# Redesigning a nanobody against ribosome-binding factor A

The target is ribosome-binding factor A from Roseiflexus castenholzii: MSKRTEQLGHEIQRILGEILQYELKDPRVGFATVVGVEVTADLQIARVRISVMGTPEERKETMAALERAKGFLRRRLAEELNYLRFVPELRLILDTSVDYSLHIDELLRRAAAERAGSPPPQPEDDKPAE

The starting binder is a 120-residue nanobody: QVQLVESGGGLVQAGGSLRLSCAASGFTVSDYVMAWFRRAPGKEREFVAYIRPRDGSTEYTDSVKGRFTISRDHAKNTVSLQMNSLRPEDTAVYYCAKKGLYGQEPLNYWGQGTRVTVSA

This is the structural model for those sequences.
């Protein structure tokens, strides 16, 4: 990963994040978050990792709505990245590693078990992930 | 540090009303997408409503449109859910949520939830 492709990835991530927060009206995309963007060395493809809160069905619906919105997303990227002749093709990838609801439930379970053991003092430990 | 604390849940008869409140600290609620989700017994959390930053536009899942209203109070830094014409299928633990932005960790936050039980 070159410095140039890393910088472009970060810029695409910022722009898409703002579009998802402020510009897309579809309620199914309201809780989708861009968690990373990797651009290929030839600048042809941007792999966009998406975290979605919700049920498995809601996550599937959100990804489908984002797929239908790819033309809009690419057009908005082209407006923001006007120095590119063409913006990379967006490949949207559901990232389950940051499923916050599952993560929070697991942290609460583990904190209870560790309090029976020997955890260090954590005066509101469950809030940092939240 | 970001915290979300829900309150206002309880037991109510069908047709009744409840107002849920979410007290937020560590950020300004009007700068972010804020949402309510709910988890019915034995099910995953599902979307209920959200309110967007700036213009405050709102969206709702179809089953609550016309009955629920999400709002925010800048001075108290709270988000509320007014629930009217409640039905037994609205029984769930309700969670307040903050959508994350690029580069923030954790990317999305939940409160611990407040239980709503609607009896027939």
């Amino acid at each position: 990963m070159s410095k140039r492709t890393e910088q472009l990835g970060h810029e695409i991530q910022r722009i898409l994040g703002e579009i998802l927060q402020y510009e897309l009206k579809d309620p199914r995309v309201g809780f989708a978050t861009v968690v990373g963007v990797e651009v290929t060395a030839d600048l042809q493809i941007a792999r966009v990792r998406i975290s979605v809160m919700g049920t498995p069905e809601e996550r599937k619906e959100t990804m489908a709505a984002l797929e239908r919105a790819k033309g809009f997303l690419r057009r908005r990227l082209a407006e923001e990245l006007n120095y590119l002749r063409f913006v990379p093709e967006l490949r949207l990838i559901l990232d389950t590693s940051v499923d916050y609801s599952l993560h929070i439930d697991e942290l609460l379970r583990r904190a209870a078990a560790e309090r029976a053991g020997s955890p260090p003092p954590q005066p509101e430990d469950d809030k940092p992930a939240e | 540090q970001v915290q979300l604390v829900e309150s206002g849940g309880g037991l109510v008869q069908a047709g009744g009303s409840l107002r849920l409140s979410c007290a937020a600290s560590g950020f300004t609620v009007s700068d972010y997408v804020m949402a309510w989700f709910r988890r019915a017994p034995g099910k995953e959390r599902e979307f209920v409503a959200y309110i967007r930053p700036r213009d405050g536009s709102t969206e709702y899942t179809d089953s609550v449109k016309g009955r629920f209203t999400i709002s925010r109070d800048h001075a108290k830094n709270t988000v509320s859910l007014q629930m009217n014409s409640l039905r037994p299928e609205d029984t769930a633990v309700y969670y307040c949520a903050k959508k994350g932005l690029y580069g923030q960790e954790p990317l999305n936050y939940w409160g611990q939830g407040t239980r709503v039980t609607v009896s027939a």

The site centres on the target's Phe31, in a loop between the helix carrying Gln21 and the strand carrying Thr33. The binder surrounds that ring with Val33, Ala35, Phe37, Ala97 and Lys99. Its CDR2 meets the target from Tyr22 to Pro27, its framework lies against target Met53 and Pro56, and its CDR3 reaches along the helix to target Gln13.

All structures and binding outcomes here are computed, not measured. Numbering runs sequentially along each chain rather than following an antibody scheme. Each design is built on the running best, initially the starting nanobody, and compared with it.

## 1. Tyr32 to Arg, Pro106 to Tyr and Asn108 to Tyr

In the binder's CDR1, Tyr32 grazes target Gln21. In CDR3, Pro106 rests on target Glu130, while Asn108 hydrogen-bonds to target Thr33 and touches Met53. At a quick pass, the prediction is that these replacements hurt binding.

The variant cannot be placed reliably on the target, and with three simultaneous changes, none can be singled out as the cause.

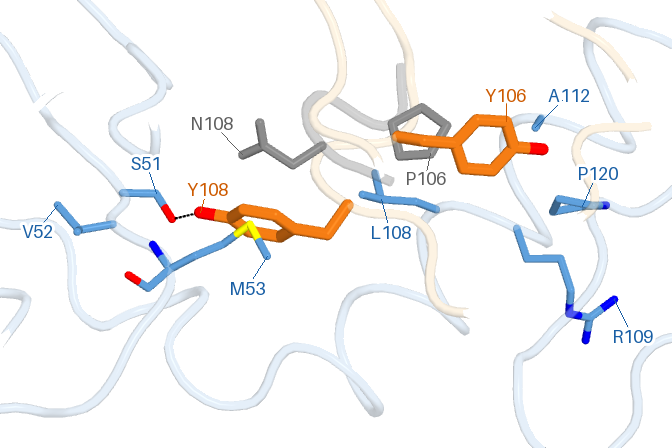
Asn108 to Tyr and Pro106 to Tyr are shown with old side chains in gray, new ones in orange, and target residues, including Ser51, Met53 and Leu108, in blue. In every panel, a dashed line is a polar contact in that particular model; some don't hold up in repeat predictions, and the text doesn't count them.

## 2. Leu101 to Ala

Binder Leu101, in CDR3, lies against target Gln21. The Ala variant is predicted to lose affinity for the target.

Its pose is uncertain. A methyl group may simply be too short to cover the glutamine as leucine does in this arrangement of the loop.

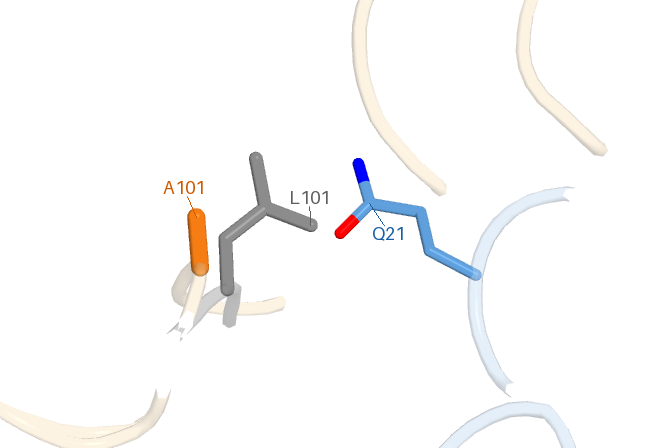
Leu101 to Ala is shown beside target Gln21.

## 3. Arg54 to Val

Binder Arg54, in CDR2, makes only glancing contact with target Tyr22. Of the two, the running best and the Val variant, neither is predicted to be the better binder.

There is no dependable pose to inspect, but losing a long, charged side chain at no apparent cost suggests that it contributes little. Arg54 stays.

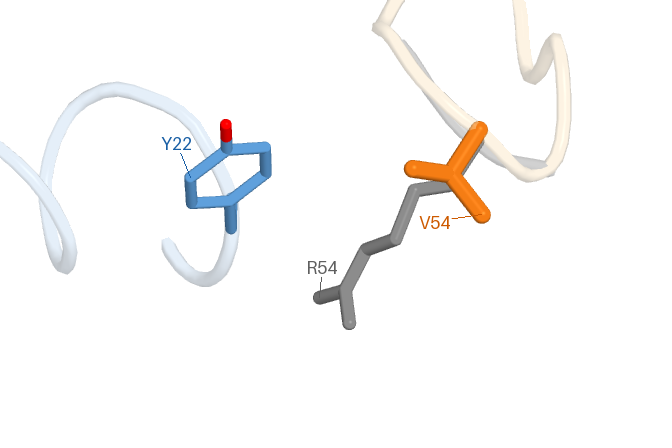
Arg54 to Val is shown near target Tyr22, with the variant laid onto the earlier pose.

## 4. Asn108 to Gly

This replacement removes the CDR3 side chain that sits by target Thr33 and Met53. Against the running best, predicted binding is about equivalent.

Gly108 loses the hydrogen bond and only brushes Met53, but the pose shifts and binder Pro106 settles against target Val35. The new contact may offset the loss. The replacement is not carried forward.

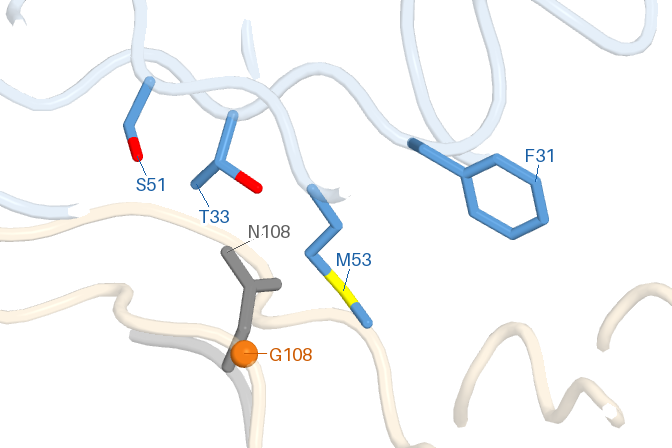
Asn108 to Gly is shown with target Phe31, Thr33, Ser51 and Met53.

## 5. Lys99 to Tyr and Tyr102 to Ser

Binder Lys99, in CDR3, lies across target Gly30 and Phe31 and hydrogen-bonds to the backbone of Leu20, Gly30 and Ala32. Binder Tyr102 leans on target Gln13 and Arg14. The model output for this pair is impaired binding.

No clear pose emerges. Lysine's ammonium group suits a cluster of backbone carbonyls in a way that a tyrosine hydroxyl probably cannot match, although losing the ring at position 102 could also be responsible.

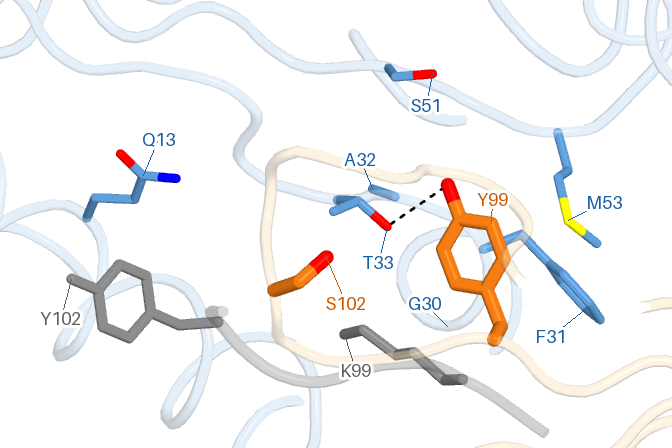
Lys99 to Tyr and Tyr102 to Ser are shown with target residues including Gln13, Gly30, Phe31 and Ala32.

## 6. Lys99 to Arg, Gly100 to His and Leu101 to Trp

Three CDR3 neighbours change: Lys99, bonded to the target backbone; Gly100, just within reach of target Gln21 and Thr33; and Leu101, against Gln21. With these replacements, the binder is expected to bind less tightly.

The new contacts cannot be read with confidence. Arginine keeps the positive charge, but all three residues grow, so crowding is a plausible explanation. The starting nanobody remains the running best.

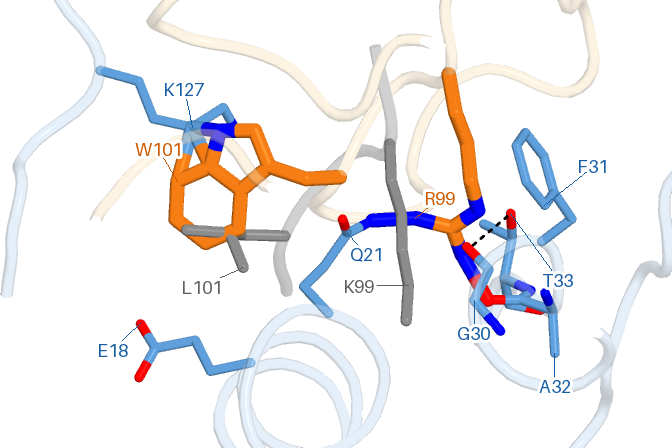
Lys99 to Arg and Leu101 to Trp are shown with target residues including Glu18, Gln21, Phe31 and Thr33.

## 7. Lys98 to Phe and Pro106 to Tyr

In CDR3, Lys98 skims target Phe31 and Pro106 touches the target's terminal Glu130. On a first look at the prediction, this pair helps binding greatly, and the design becomes the running best.

The pose shifts. Tyr106 lies on the target helix over Gly17, Glu18 and Gln21 and hydrogen-bonds to Glu18. Glycine leaves a hollow on a helix surface, which probably suits a flat ring with a polar tip. Binder Lys99 exchanges its bond to target Leu20 for one from its own backbone to Gln21, while binder Leu101 and Tyr102 let go of target Gln21 and Arg14, respectively.

Phe98 has no more than the marginal contact that lysine had. The contacts therefore point toward Tyr106, but Phe98 may help shape the loop, and their effects are not separated.

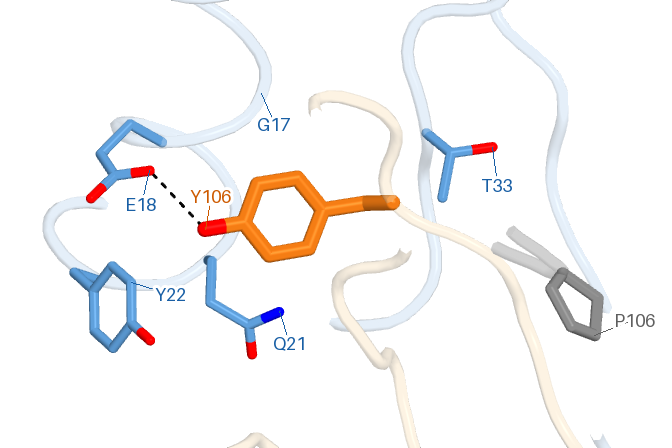
Pro106 to Tyr is shown with target residues including Gly17, Glu18 and Gln21, with the old binder laid onto the new pose.

## 8. Arg52 to Gly, Tyr106 to Pro and Tyr109 to Asn

Binder Arg52, in CDR2, hydrogen-bonds to the backbone of target Gln21 and Leu24 and lies along Lys25. In CDR3, Tyr106 covers the target helix, and Tyr109 has no persistent partner. Against the running best, predicted binding is far weaker.

The variant has no trustworthy pose. Stripping away both the arginine's hydrogen bonds and the ring on the helix is the likely cause, and retaining Phe98 does not make up for the changes.

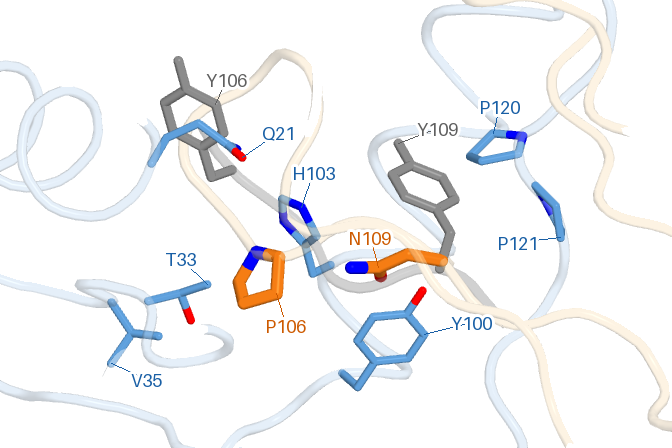
Tyr106 to Pro and Tyr109 to Asn are overlaid on the earlier pose, with target residues including Gln21, Thr33, Tyr100 and His103.

## 9. Val33 to Tyr, Phe98 to Lys and Gln104 to Glu

Binder Val33, in CDR1, touches target Phe31 and bonds through its backbone to Gln21. In CDR3, Phe98 grazes target Phe31, and Gln104 hydrogen-bonds to target Arg14. Of the two designs, the better predicted binder is the running best.

Tyr33 contacts target Gln21, Gly30 and Phe31, and Lys98 remains marginal. Glu104 finds no steady partner, despite having a charge complementary to Arg14. As the pose shifts, binder Asp31, Tyr50 and Arg52 gain hydrogen bonds, but Lys99 loses its bonds to target Gln21 and Gly30, and Tyr106 leaves target Gly17. The bulky ring at 33 may displace the binder, though either other replacement could contribute.

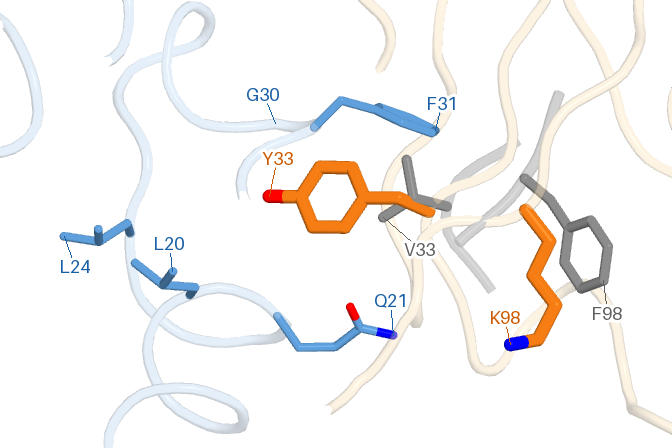
Val33 to Tyr and Phe98 to Lys are shown with target Leu20, Gln21, Leu24, Gly30 and Phe31.

## 10. Gln104 to Glu, Tyr106 to Pro and Leu107 to Lys

Within CDR3, Gln104 bonds to target Arg14, Tyr106 covers target Gly17, Glu18 and Gln21, and Leu107 makes no lasting contact. Compared with the running best, the variant's computed binding is far weaker.

Its placement is unresolved. As in design 8, a large loss accompanies the return of proline, which supports a role for Tyr106 without isolating it.

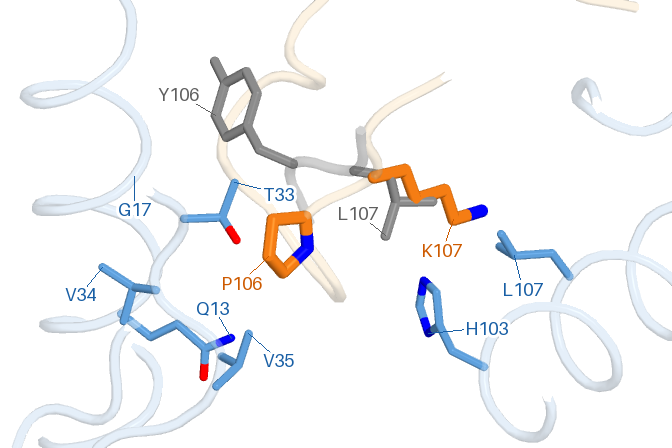
Tyr106 to Pro and Leu107 to Lys are overlaid on the earlier pose, with target residues including Gln13, Gly17, Thr33 and Val35.

## 11. Tyr50 to Ile

Binder Tyr50, in CDR2, hydrogen-bonds to the backbone of target Asp26 and rests on Pro27. The model output for this replacement is improved binding, and Ile50 joins the running best.

Isoleucine contacts target Gly30 and Phe31 instead. As the only change, it earns the credit. A compact, branched hydrocarbon probably fills out the pocket around Phe31, and that appears to be worth more than the lost hydrogen bond.

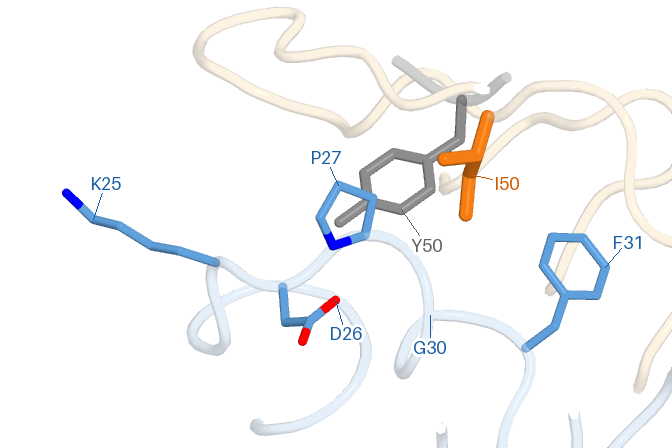
Tyr50 to Ile is shown with target Lys25, Asp26, Pro27, Gly30 and Phe31.

## 12. Ile50 to Tyr, Tyr106 to Met and Leu107 to Tyr

Binder Ile50 sits against target Gly30 and Phe31, Tyr106 lies on the helix, and Leu107 now lightly touches target Tyr100 and Leu102. With these replacements, the binder is expected to bind much less tightly.

No reliable pose is available. Reversing design 11 presumably accounts for some of the loss. Methionine also lacks the ring and hydroxyl that Tyr106 offers the helix, while the effect of Tyr107 is unknown.

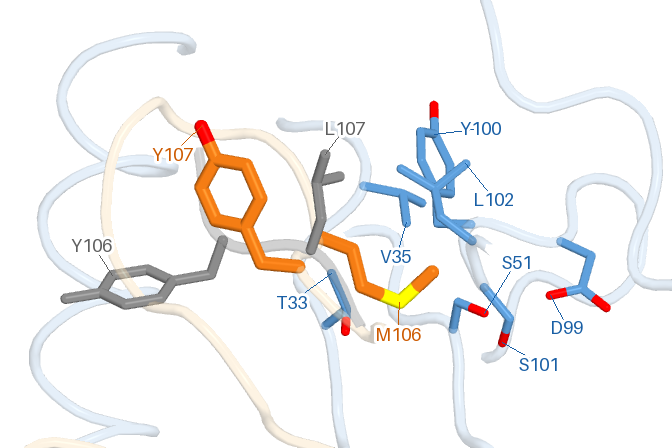
Tyr106 to Met and Leu107 to Tyr are overlaid on the earlier pose, with target residues including Thr33, Val35, Tyr100 and Leu102.

## 13. Lys99 to Ser and Asn108 to Val

Binder Lys99 hydrogen-bonds with target Gln21, Gly30 and Ala32. Binder Asn108 now contacts target Phe31 and Met53 and pairs backbone to backbone with Leu102. At a quick pass, the pair seems to hurt predicted binding badly.

The pose is again uncertain. Serine is probably too short to reach the carbonyls that lysine engages, and valine may disturb the backbone pairing. Designs 5 and 6 also replace Lys99 and fall back, though always alongside other changes.

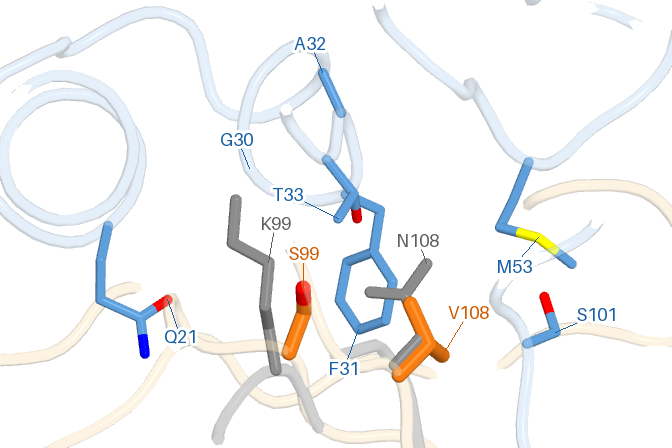
Lys99 to Ser and Asn108 to Val are overlaid on the earlier pose, with target residues including Gln21, Gly30, Phe31, Ala32 and Met53.

## 14. Val33 to Ile, Glu105 to His and Leu107 to Ile

Binder Val33 contacts target Gln21 and Phe31. In CDR3, Glu105 only just reaches target Gln13, and Leu107 brushes target Tyr100 and Leu102. This variant is predicted to gain affinity, and all three replacements are carried forward.

Ile33 keeps valine's partners, adds target Gly30 and makes a backbone hydrogen bond to Gln21. His105 settles against target Gln13, and Ile107 against target Leu102. Each appears to fit more closely, so the gain may be shared.

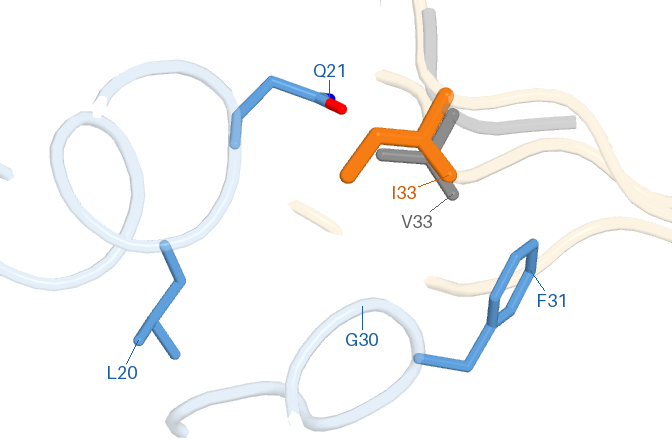
Val33 to Ile is shown with target Leu20, Gln21, Gly30 and Phe31.

## 15. Tyr32 to Ile

Binder Tyr32, in CDR1, has only faint contact with target Gln21 and Tyr22. Of the two, the running best and the Ile variant, the better predicted binder is by far the running best.

Ile32 still grazes Gln21, and binder Asp31 gains a backbone bond to it, so local contacts do not explain the loss. Farther away, binder Ile107 leaves target Leu102, and binder Asn108 loses its hydrogen bonds with target Phe31 and Leu102. The tyrosine may support the conformation of CDR3 from within the nanobody.

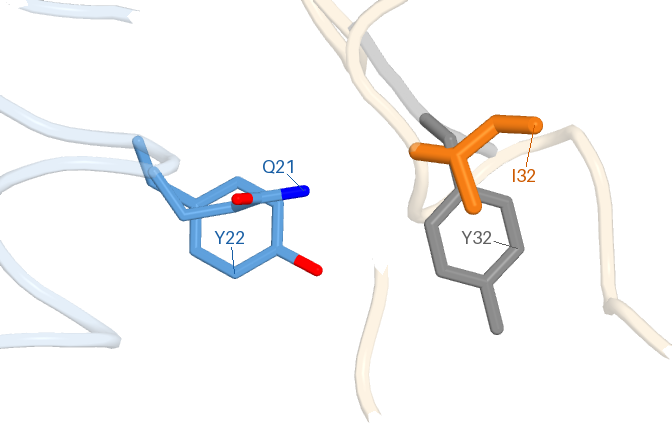
Tyr32 to Ile is shown beside target Gln21 and Tyr22.

## The final design and what the target wants

The overall best is design 14: QVQLVESGGGLVQAGGSLRLSCAASGFTVSDYIMAWFRRAPGKEREFVAIIRPRDGSTEYTDSVKGRFTISRDHAKNTVSLQMNSLRPEDTAVYYCAFKGLYGQHYINYWGQGTRVTVSA

It carries Val33 to Ile, Tyr50 to Ile, Lys98 to Phe, Glu105 to His, Pro106 to Tyr and Leu107 to Ile. Its interface is modelled with confidence, and it is predicted to bind far better than the starting nanobody.

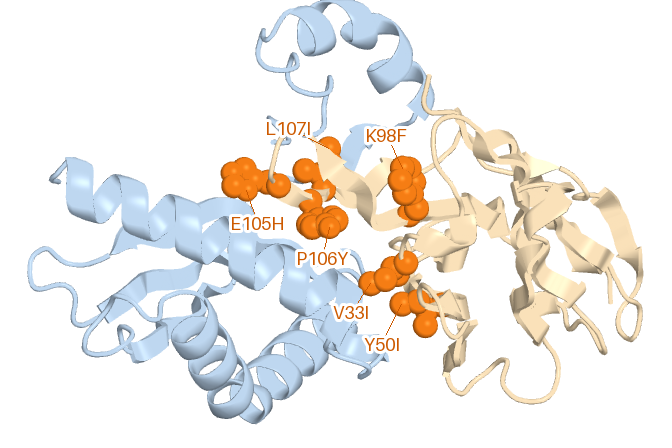
The final complex is shown with the target in pale blue, the binder in pale orange, and side chains that differ from the start as orange spheres.

The predictions favor a snug hydrophobic pocket around target Phe31, with isoleucine at binder positions 33 and 50 alongside Ala35, Phe37 and Ala97. Beside it, they favor long hydrogen-bond donors that reach exposed target backbone: Lys99 for target Gly30 and Ala32, and Arg52 for target Leu24 to Asp26. On the helix, they favor a ring with a polar tip, Tyr106, lying over target Gly17 and bonding to Glu18, accompanied here by binder Phe98.

The final model also runs binder residues 107 to 112 along target Ser101 to Asp105. This stretch relies on aliphatic contact from Ile107 and on backbone pairing through Asn108 and Trp110, both of which also cover target Met53.

The predictions disfavor combinations that remove Lys99 or Tyr106, enlarge positions 99 to 101 together, or put tyrosine at 33. Trimming Leu101 to alanine is also unfavorable, at least in the starting design. Finally, they favor keeping Tyr32, which shows that a residue with little target contact is not necessarily free to change.